Scientist: The target is a nucleotidyltransferase from the Bacteroidota/Chlorobiota group: MDKKYALNIAKRFSAEIKNIISAENVILFGSYAKGNYHKWSDIDIAIIVKNSNFDYFDIYKKLGAITLKLDTRIEPIIMDRTKDYSGFIESIKKEGIVIRS

The starting nanobody, numbered sequentially, is: QVQLVESGGGLVQAGGSLRLSCAASGYTDSRYYMGWFRQAPGKEREGVAAMSASSGYTLYADSVKGRFTISRDKGKNTVYLQMDSLKPEDTATYYCAAFRLSLIGTGSTQWGQGTQVTVSS

In silico complex, binder last:
Amino acid sequence: MDKKYALNIAKRFSAEIKNIISAENVILFGSYAKGNYHKWSDIDIAIIVKNSNFDYFDIYKKLGAITLKLDTRIEPIIMDRTKDYSGFIESIKKEGIVIRS
Amino acid sequence: QVQLVESGGGLVQAGGSLRLSCAASGYTDSRYYMGWFRQAPGKEREGVAAMSASSGYTLYADSVKGRFTISRDKGKNTVYLQMDSLKPEDTATYYCAAFRLSLIGTGSTQWGQGTQVTVSS
């Protein structure tokens, strides 16, 4: 698995979640974005939302079904942009590859 | 091969507090979440709160936001659920869980044996 494959999977994942969650940004981050991945590395995908007006566990269950369909190495994480007190979202935007903006 | 041991359940009056503990052994994957699910009789098991082992990122069900707090020991495989402002609706068996967030609900979740929480009016 290489960076081109991870980008393709992230784009397909971004398309599949449109009916599940209203994402402001979808960003590939982690080892594939940094270029220090290995064969078993997870495909880390940040889903940035404007607000958390949903049940996180319900949404993650639906995302899991998409992960099984596409690639079980996908690690989606939903981040509320109004609750980024550590600057983690800022770091991801700086170091990651924007799939959807 | 993670073993999860819960403790801290009990009977409490509405408005009261309880603190649940879950100790994990054999757990080595930093990409996992640890957390709590609950199941009332005749209902499906539902997520309550979870925390990333590596980052400390937390998730809460809407029904418990502002009332429940998940935390962990530094450098240890123990998570806590502080449950404040308890309501009769919180009555359930609470299960500690270890899971990959991306695979939640797929059968890969490791479960504890459960601890009963009963909130009386």

None of these binders has been made or assayed, so structures and outcomes alike are predictions.

What does S102A in CDR3 do?

Colleague: It is predicted to be advantageous and becomes the baseline. Serine hydrogen-bonds to the target's E75 and I74 backbone. Alanine gives up those bonds but still rests against E75 and P76, and its backbone bonds to T67. The binder's R100 takes over the I74 bond while losing a salt bridge to the target's D42, so the hydroxyl seems dispensable.

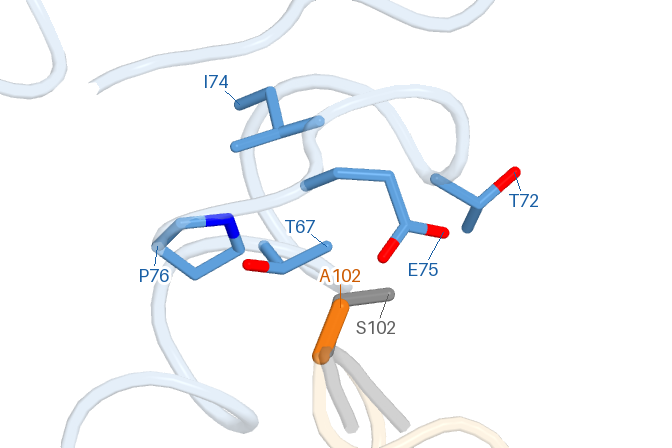
S102A beside the target's T67, I74, E75 and P76, with the old side chain gray, the new one orange and target residues blue. The close-ups each come from a single predicted structure, whose polar contacts are dashed; some don't hold up in repeat predictions, and the text doesn't count them.

Scientist: What about L59F+L101R, in CDR2 and CDR3?

Colleague: The pair is predicted to be damaging. F59 covers the same target aromatics as leucine: Y56, F57 and Y60. R101 trades contact with Y60 for a salt bridge to E75, the pose shifts, and the binder's R100 loses its bonds to the target backbone. Neither mutation can be blamed alone.

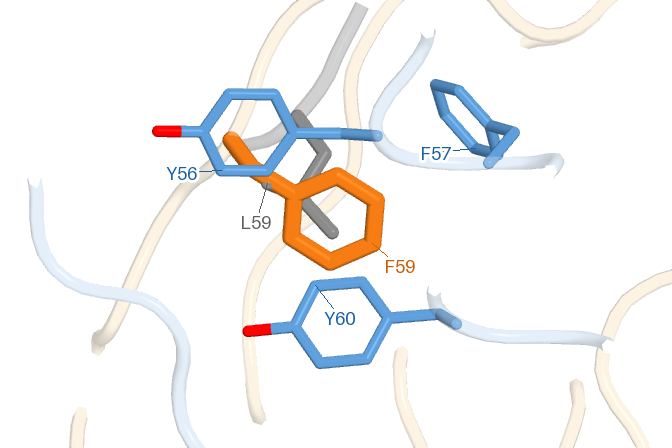
L59F with the target's Y56, F57 and Y60.

Scientist: And A102D?

Colleague: It is predicted to be severely damaging, and no reliable binding arrangement emerges. Alanine lies against the target's E75 and P76, so aspartate would probably crowd one negative charge against another.

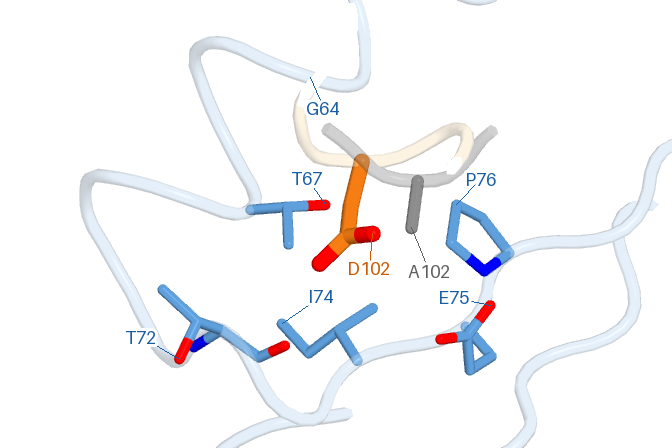
A102D laid onto the earlier pose, near the target's T67, E75 and P76.

Scientist: How does L59M+L101S+G105T fare?

Colleague: The prediction is that it is very damaging. In CDR3, S101 adds hydrogen bonds to the target's E75 and P76 backbone, and T105 reaches K61. But both M59 and the binder's A50 lose the target's F57, which may cost more than the new contacts repay.

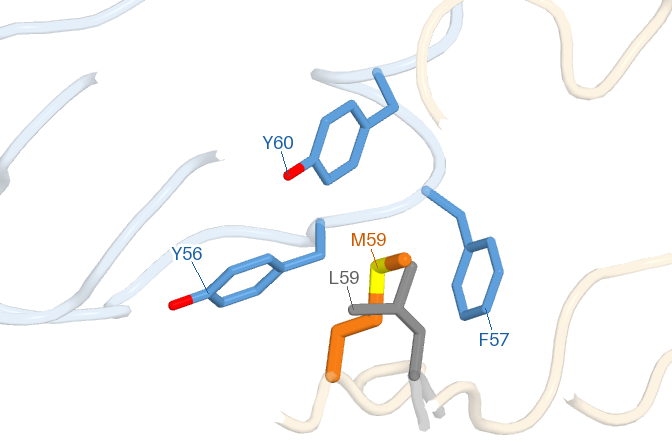
L59M with the target's Y56, F57 and Y60.

Scientist: What happens with L59F+A102L+T106D?

Colleague: This design is predicted to be highly damaging. F59 retains the aromatic contacts, and L102 fits against the target's G64, T67 and P76. In CDR3, however, D106 abandons threonine's contacts with the target's G64 and L68, and I104 loses the target's Y60. Lost nonpolar packing is a plausible cause, though the mutations can't be separated.

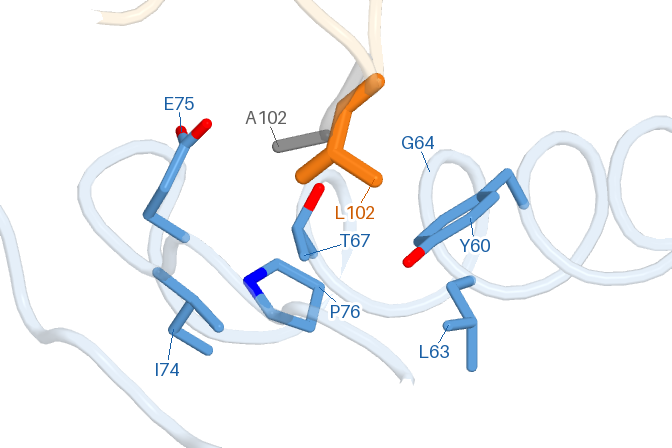
A102L near the target's G64, T67 and P76.

Scientist: What of R31P in CDR1 with two CDR3 mutations, making R31P+R100M+I104L?

Colleague: Together they are predicted to be advantageous, and form the new baseline. The arginines' salt bridges go, with P31 only grazing the target's D42 and M100 only grazing T72. Position 104 moves from the target's F57 and Y60 to K61. In the shifted pose, the binder's Y33 and S52 hydrogen-bond to E75, and framework F37 meets F57. Neutral donors apparently serve E75 well enough.

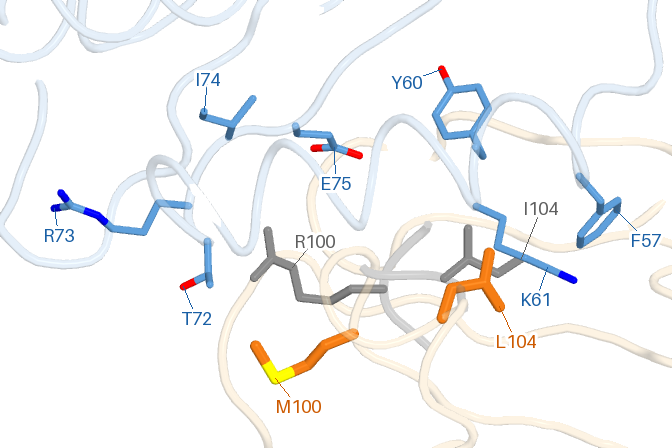
I104L and R100M with the target's F57, Y60, K61, T72 and E75.

Scientist: What if serine returns, with A102S?

Colleague: That is predicted to be strongly damaging. Alanine now sits against the target's L68 and T72, while serine keeps only L68. The binder's L101 and L104 also lose the target's G64 and K61, respectively. A hydroxyl probably suits this spot poorly, shedding water without gaining a hydrogen bond.

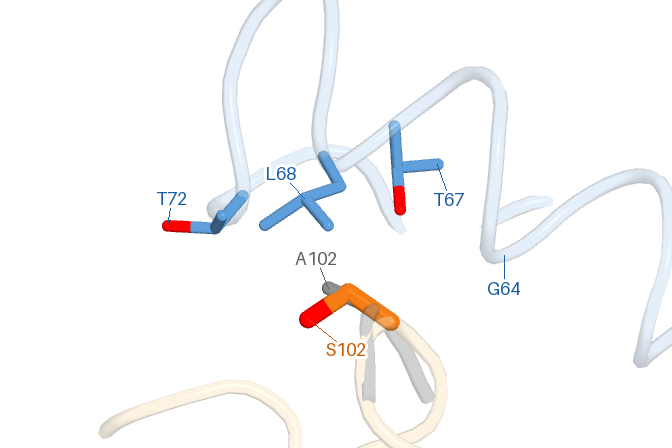
A102S beside the target's G64, T67, L68 and T72.

Scientist: And Y33W+L59I, in CDR1 and CDR2?

Colleague: This pair is predicted to be advantageous, so the baseline takes both. Tryptophan swaps tyrosine's hydrogen bond to the target's E75 for packing against Y60. I59 adds Y56 to leucine's contacts with F57 and Y60, and the binder's L104 also reaches Y60. Fuller coverage of this aromatic patch likely explains the gain.

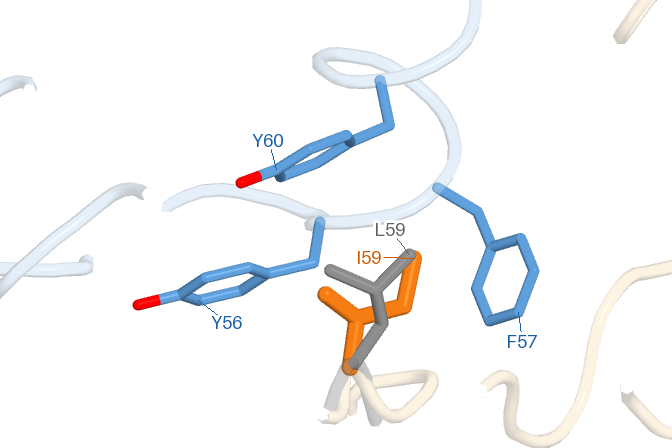
L59I with the target's Y56, F57 and Y60.

Scientist: What does Y32R in CDR1 bring?

Colleague: It is predicted to be very damaging. Tyrosine has no lasting target contact, whereas arginine forms a salt bridge to D42, bonds to the T72 and R73 backbone, and lies against R73 and E75. The binder's M100 loses T72, but the contacts hardly explain so large a drop.

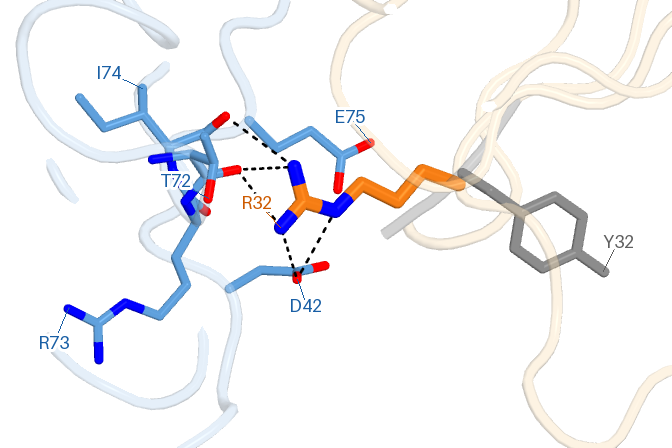
Y32R near the target's D42, T72, R73 and E75, with the old binder laid onto the new pose.

Scientist: And S30R, in the same loop?

Colleague: It is predicted to be tolerated, with no clear change, and the baseline keeps serine. Neither side chain touches the target consistently, so the charge presumably faces solvent.

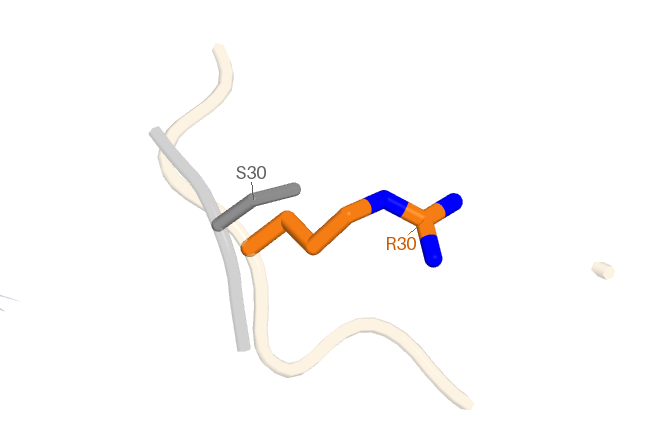
S30R, with no target residue close enough to draw.

Scientist: What about L101V?

Colleague: The predictions make it severely damaging. Valine still touches the target's Y60 and P76, but CDR2 suffers: the binder's S55 loses its bond to E75, and its Y57 loses both packing and a hydrogen bond with Y60. Leucine's longer reach may hold the two loops in register.

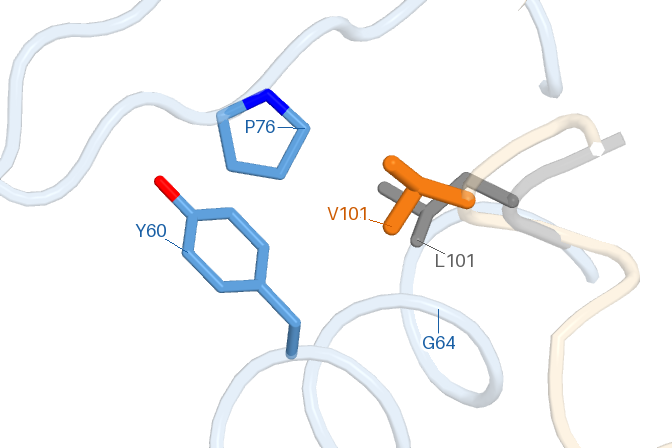
L101V with the target's Y60, G64 and P76.

Scientist: How about A50M+L101V?

Colleague: It is predicted to be highly damaging, with no dependable complex to inspect. In the baseline, A50 of CDR2 sits against the target's F57, where methionine may not fit, but valine is already costly by itself.

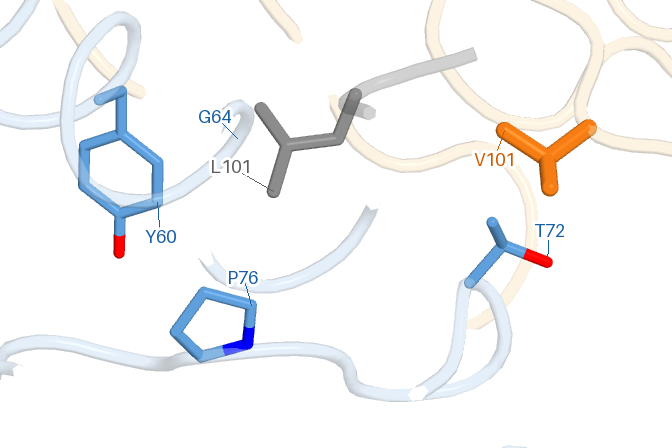
L101V laid onto the earlier pose, near the target's Y60, G64, T72 and P76.

Scientist: And S52R+L101V?

Colleague: This too is predicted to be severely damaging, and the binder finds no convincing placement. Its S52, in CDR2, normally hydrogen-bonds to the target's E75. Arginine complements that charge but may be too long, and with valine present its own effect is unknown.

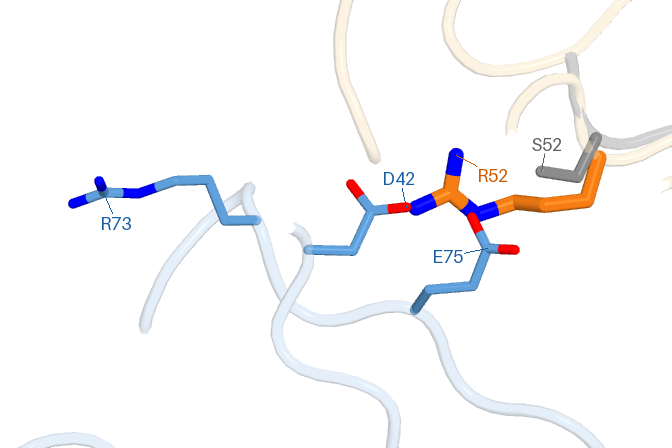
S52R laid onto the earlier pose, near the target's D42, R73 and E75.

Scientist: What comes of D29H+I59M?

Colleague: The combination is predicted to be strongly damaging. In CDR1, histidine loses aspartate's faint contact with the target's W40. M59 touches the same three aromatics as isoleucine, yet the binder's Y57 leaves the target's Y60 for M79 and F88, and M100 loses T72. Flexible methionine may brace CDR2 less well, though H29 could contribute.

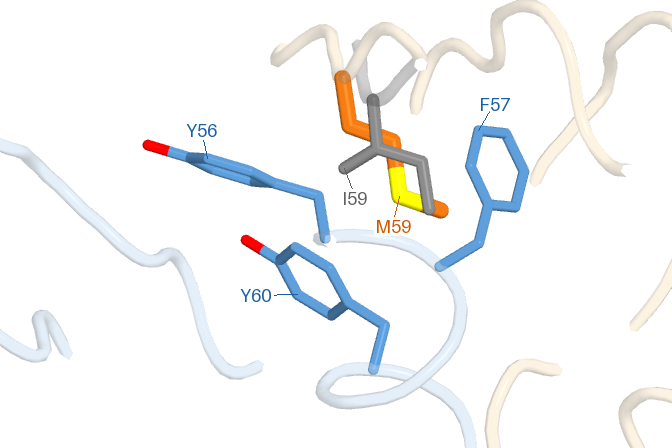
I59M with the target's Y56, F57 and Y60.

Scientist: What if arginine comes back, with M100R?

Colleague: That is predicted to be very damaging. Methionine rests on the target's T72, while arginine now finds no stable partner, and the binder's Y57 and L104 both lose the target's Y60. Its earlier salt bridge to E75 doesn't return, perhaps because CDR2 serines now engage that acid.

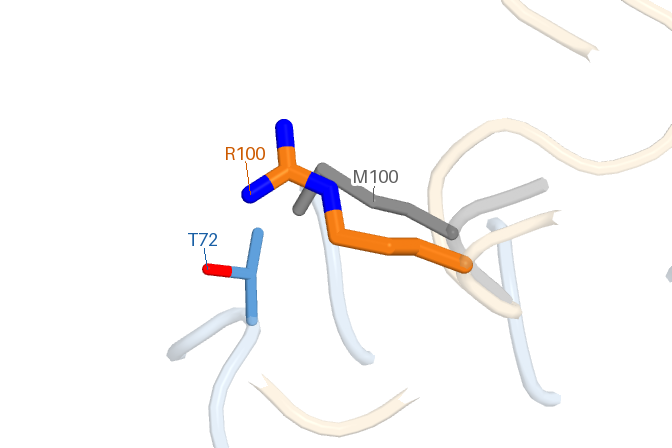
M100R beside the target's T72.

Scientist: And A50M alone?

Colleague: By itself it is predicted to be severely damaging. The binder adopts a different pose, with position 50 against the target's F88 instead of F57. That suggests there is little room over F57 for more than a methyl group.

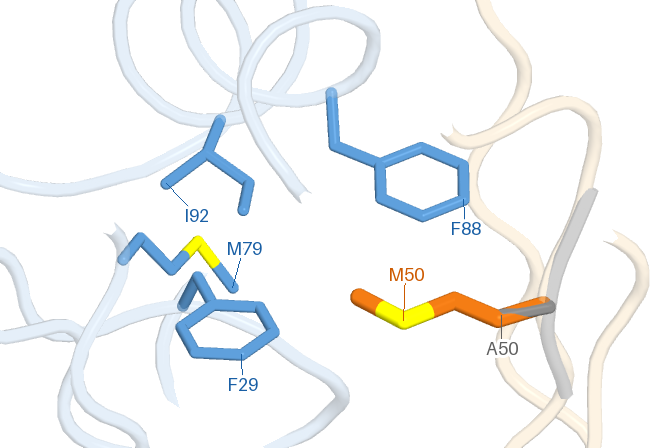
A50M near the target's F29, M79, F88 and I92, with the old binder laid onto the new pose.

Scientist: How does S30R+Y32R+L101V do?

Colleague: The trio is predicted to be highly damaging. R30 stays clear of the target, R32 again bridges to D42, and position 101 moves from Y60 and P76 to T72. As the pose shifts, the binder's S54, S55 and Y57 lose hydrogen bonds to the target's D42, E75 and Y60, respectively. Two mutations that are costly separately fail to rescue each other.

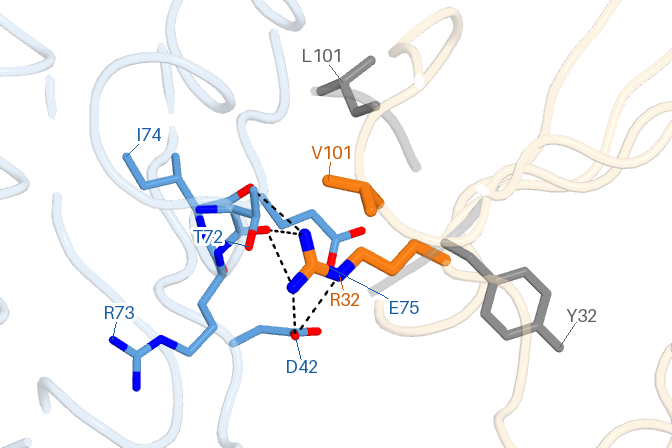
Y32R and L101V near the target's D42, T72, R73 and E75, with the old binder laid onto the new pose.

Scientist: And A50E+A102L?

Colleague: It is predicted to be strongly damaging, leaving no trustworthy pose. Glutamate would put a charge against the target's F57, and leucine would add bulk where alanine meets L68 and T72. Either could be responsible.

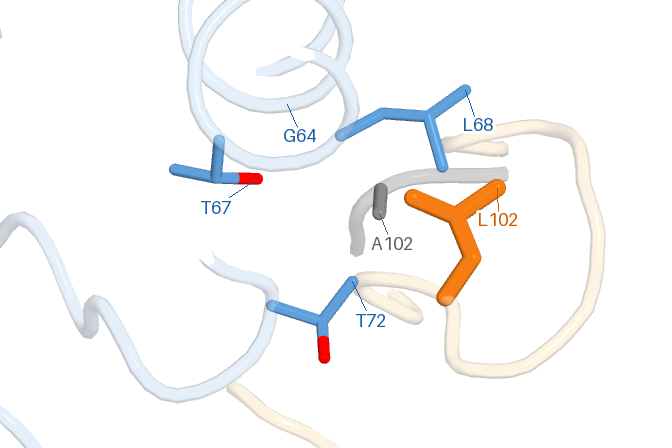
A102L beside the target's G64, T67, L68 and T72.

Scientist: Which design is best overall, and what does this target want?

Colleague: The best carries R31P+Y33W+L59I+R100M+S102A+I104L and is predicted to be far better than the start, with a confidently modelled interface: QVQLVESGGGLVQAGGSLRLSCAASGYTDSPYWMGWFRQAPGKEREGVAAMSASSGYTIYADSVKGRFTISRDKGKNTVYLQMDSLKPEDTATYYCAAFMLALLGTGSTQWGQGTQVTVSS

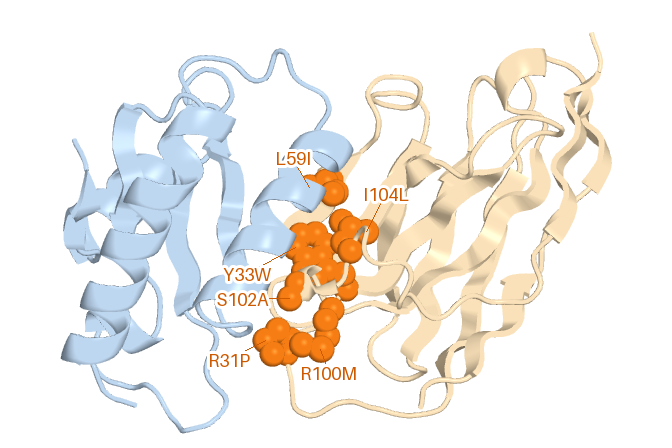
The final complex, with the target pale blue, the binder pale orange and side chains that differ from the start as orange spheres.

The predictions favor nonpolar coverage of the target's helical Y56, F57 and Y60, supplied by the binder's W33, F37, A50, Y57, I59, L101 and L104. Nearby, the binder's M100, A102 and L103 cover the target's L68 and T72. The target's acids are met by small neutral donors in CDR2, with S52 and S55 at E75 and S54 at D42.

They favor keeping alanine at binder positions 50 and 102, leucine at 101 and methionine at 100, while 30 has some freedom. They disfavor bulk at 50, a polar or acidic side chain at 102, valine at 101, and arginine at 32 or 100, however inviting the target's acids look.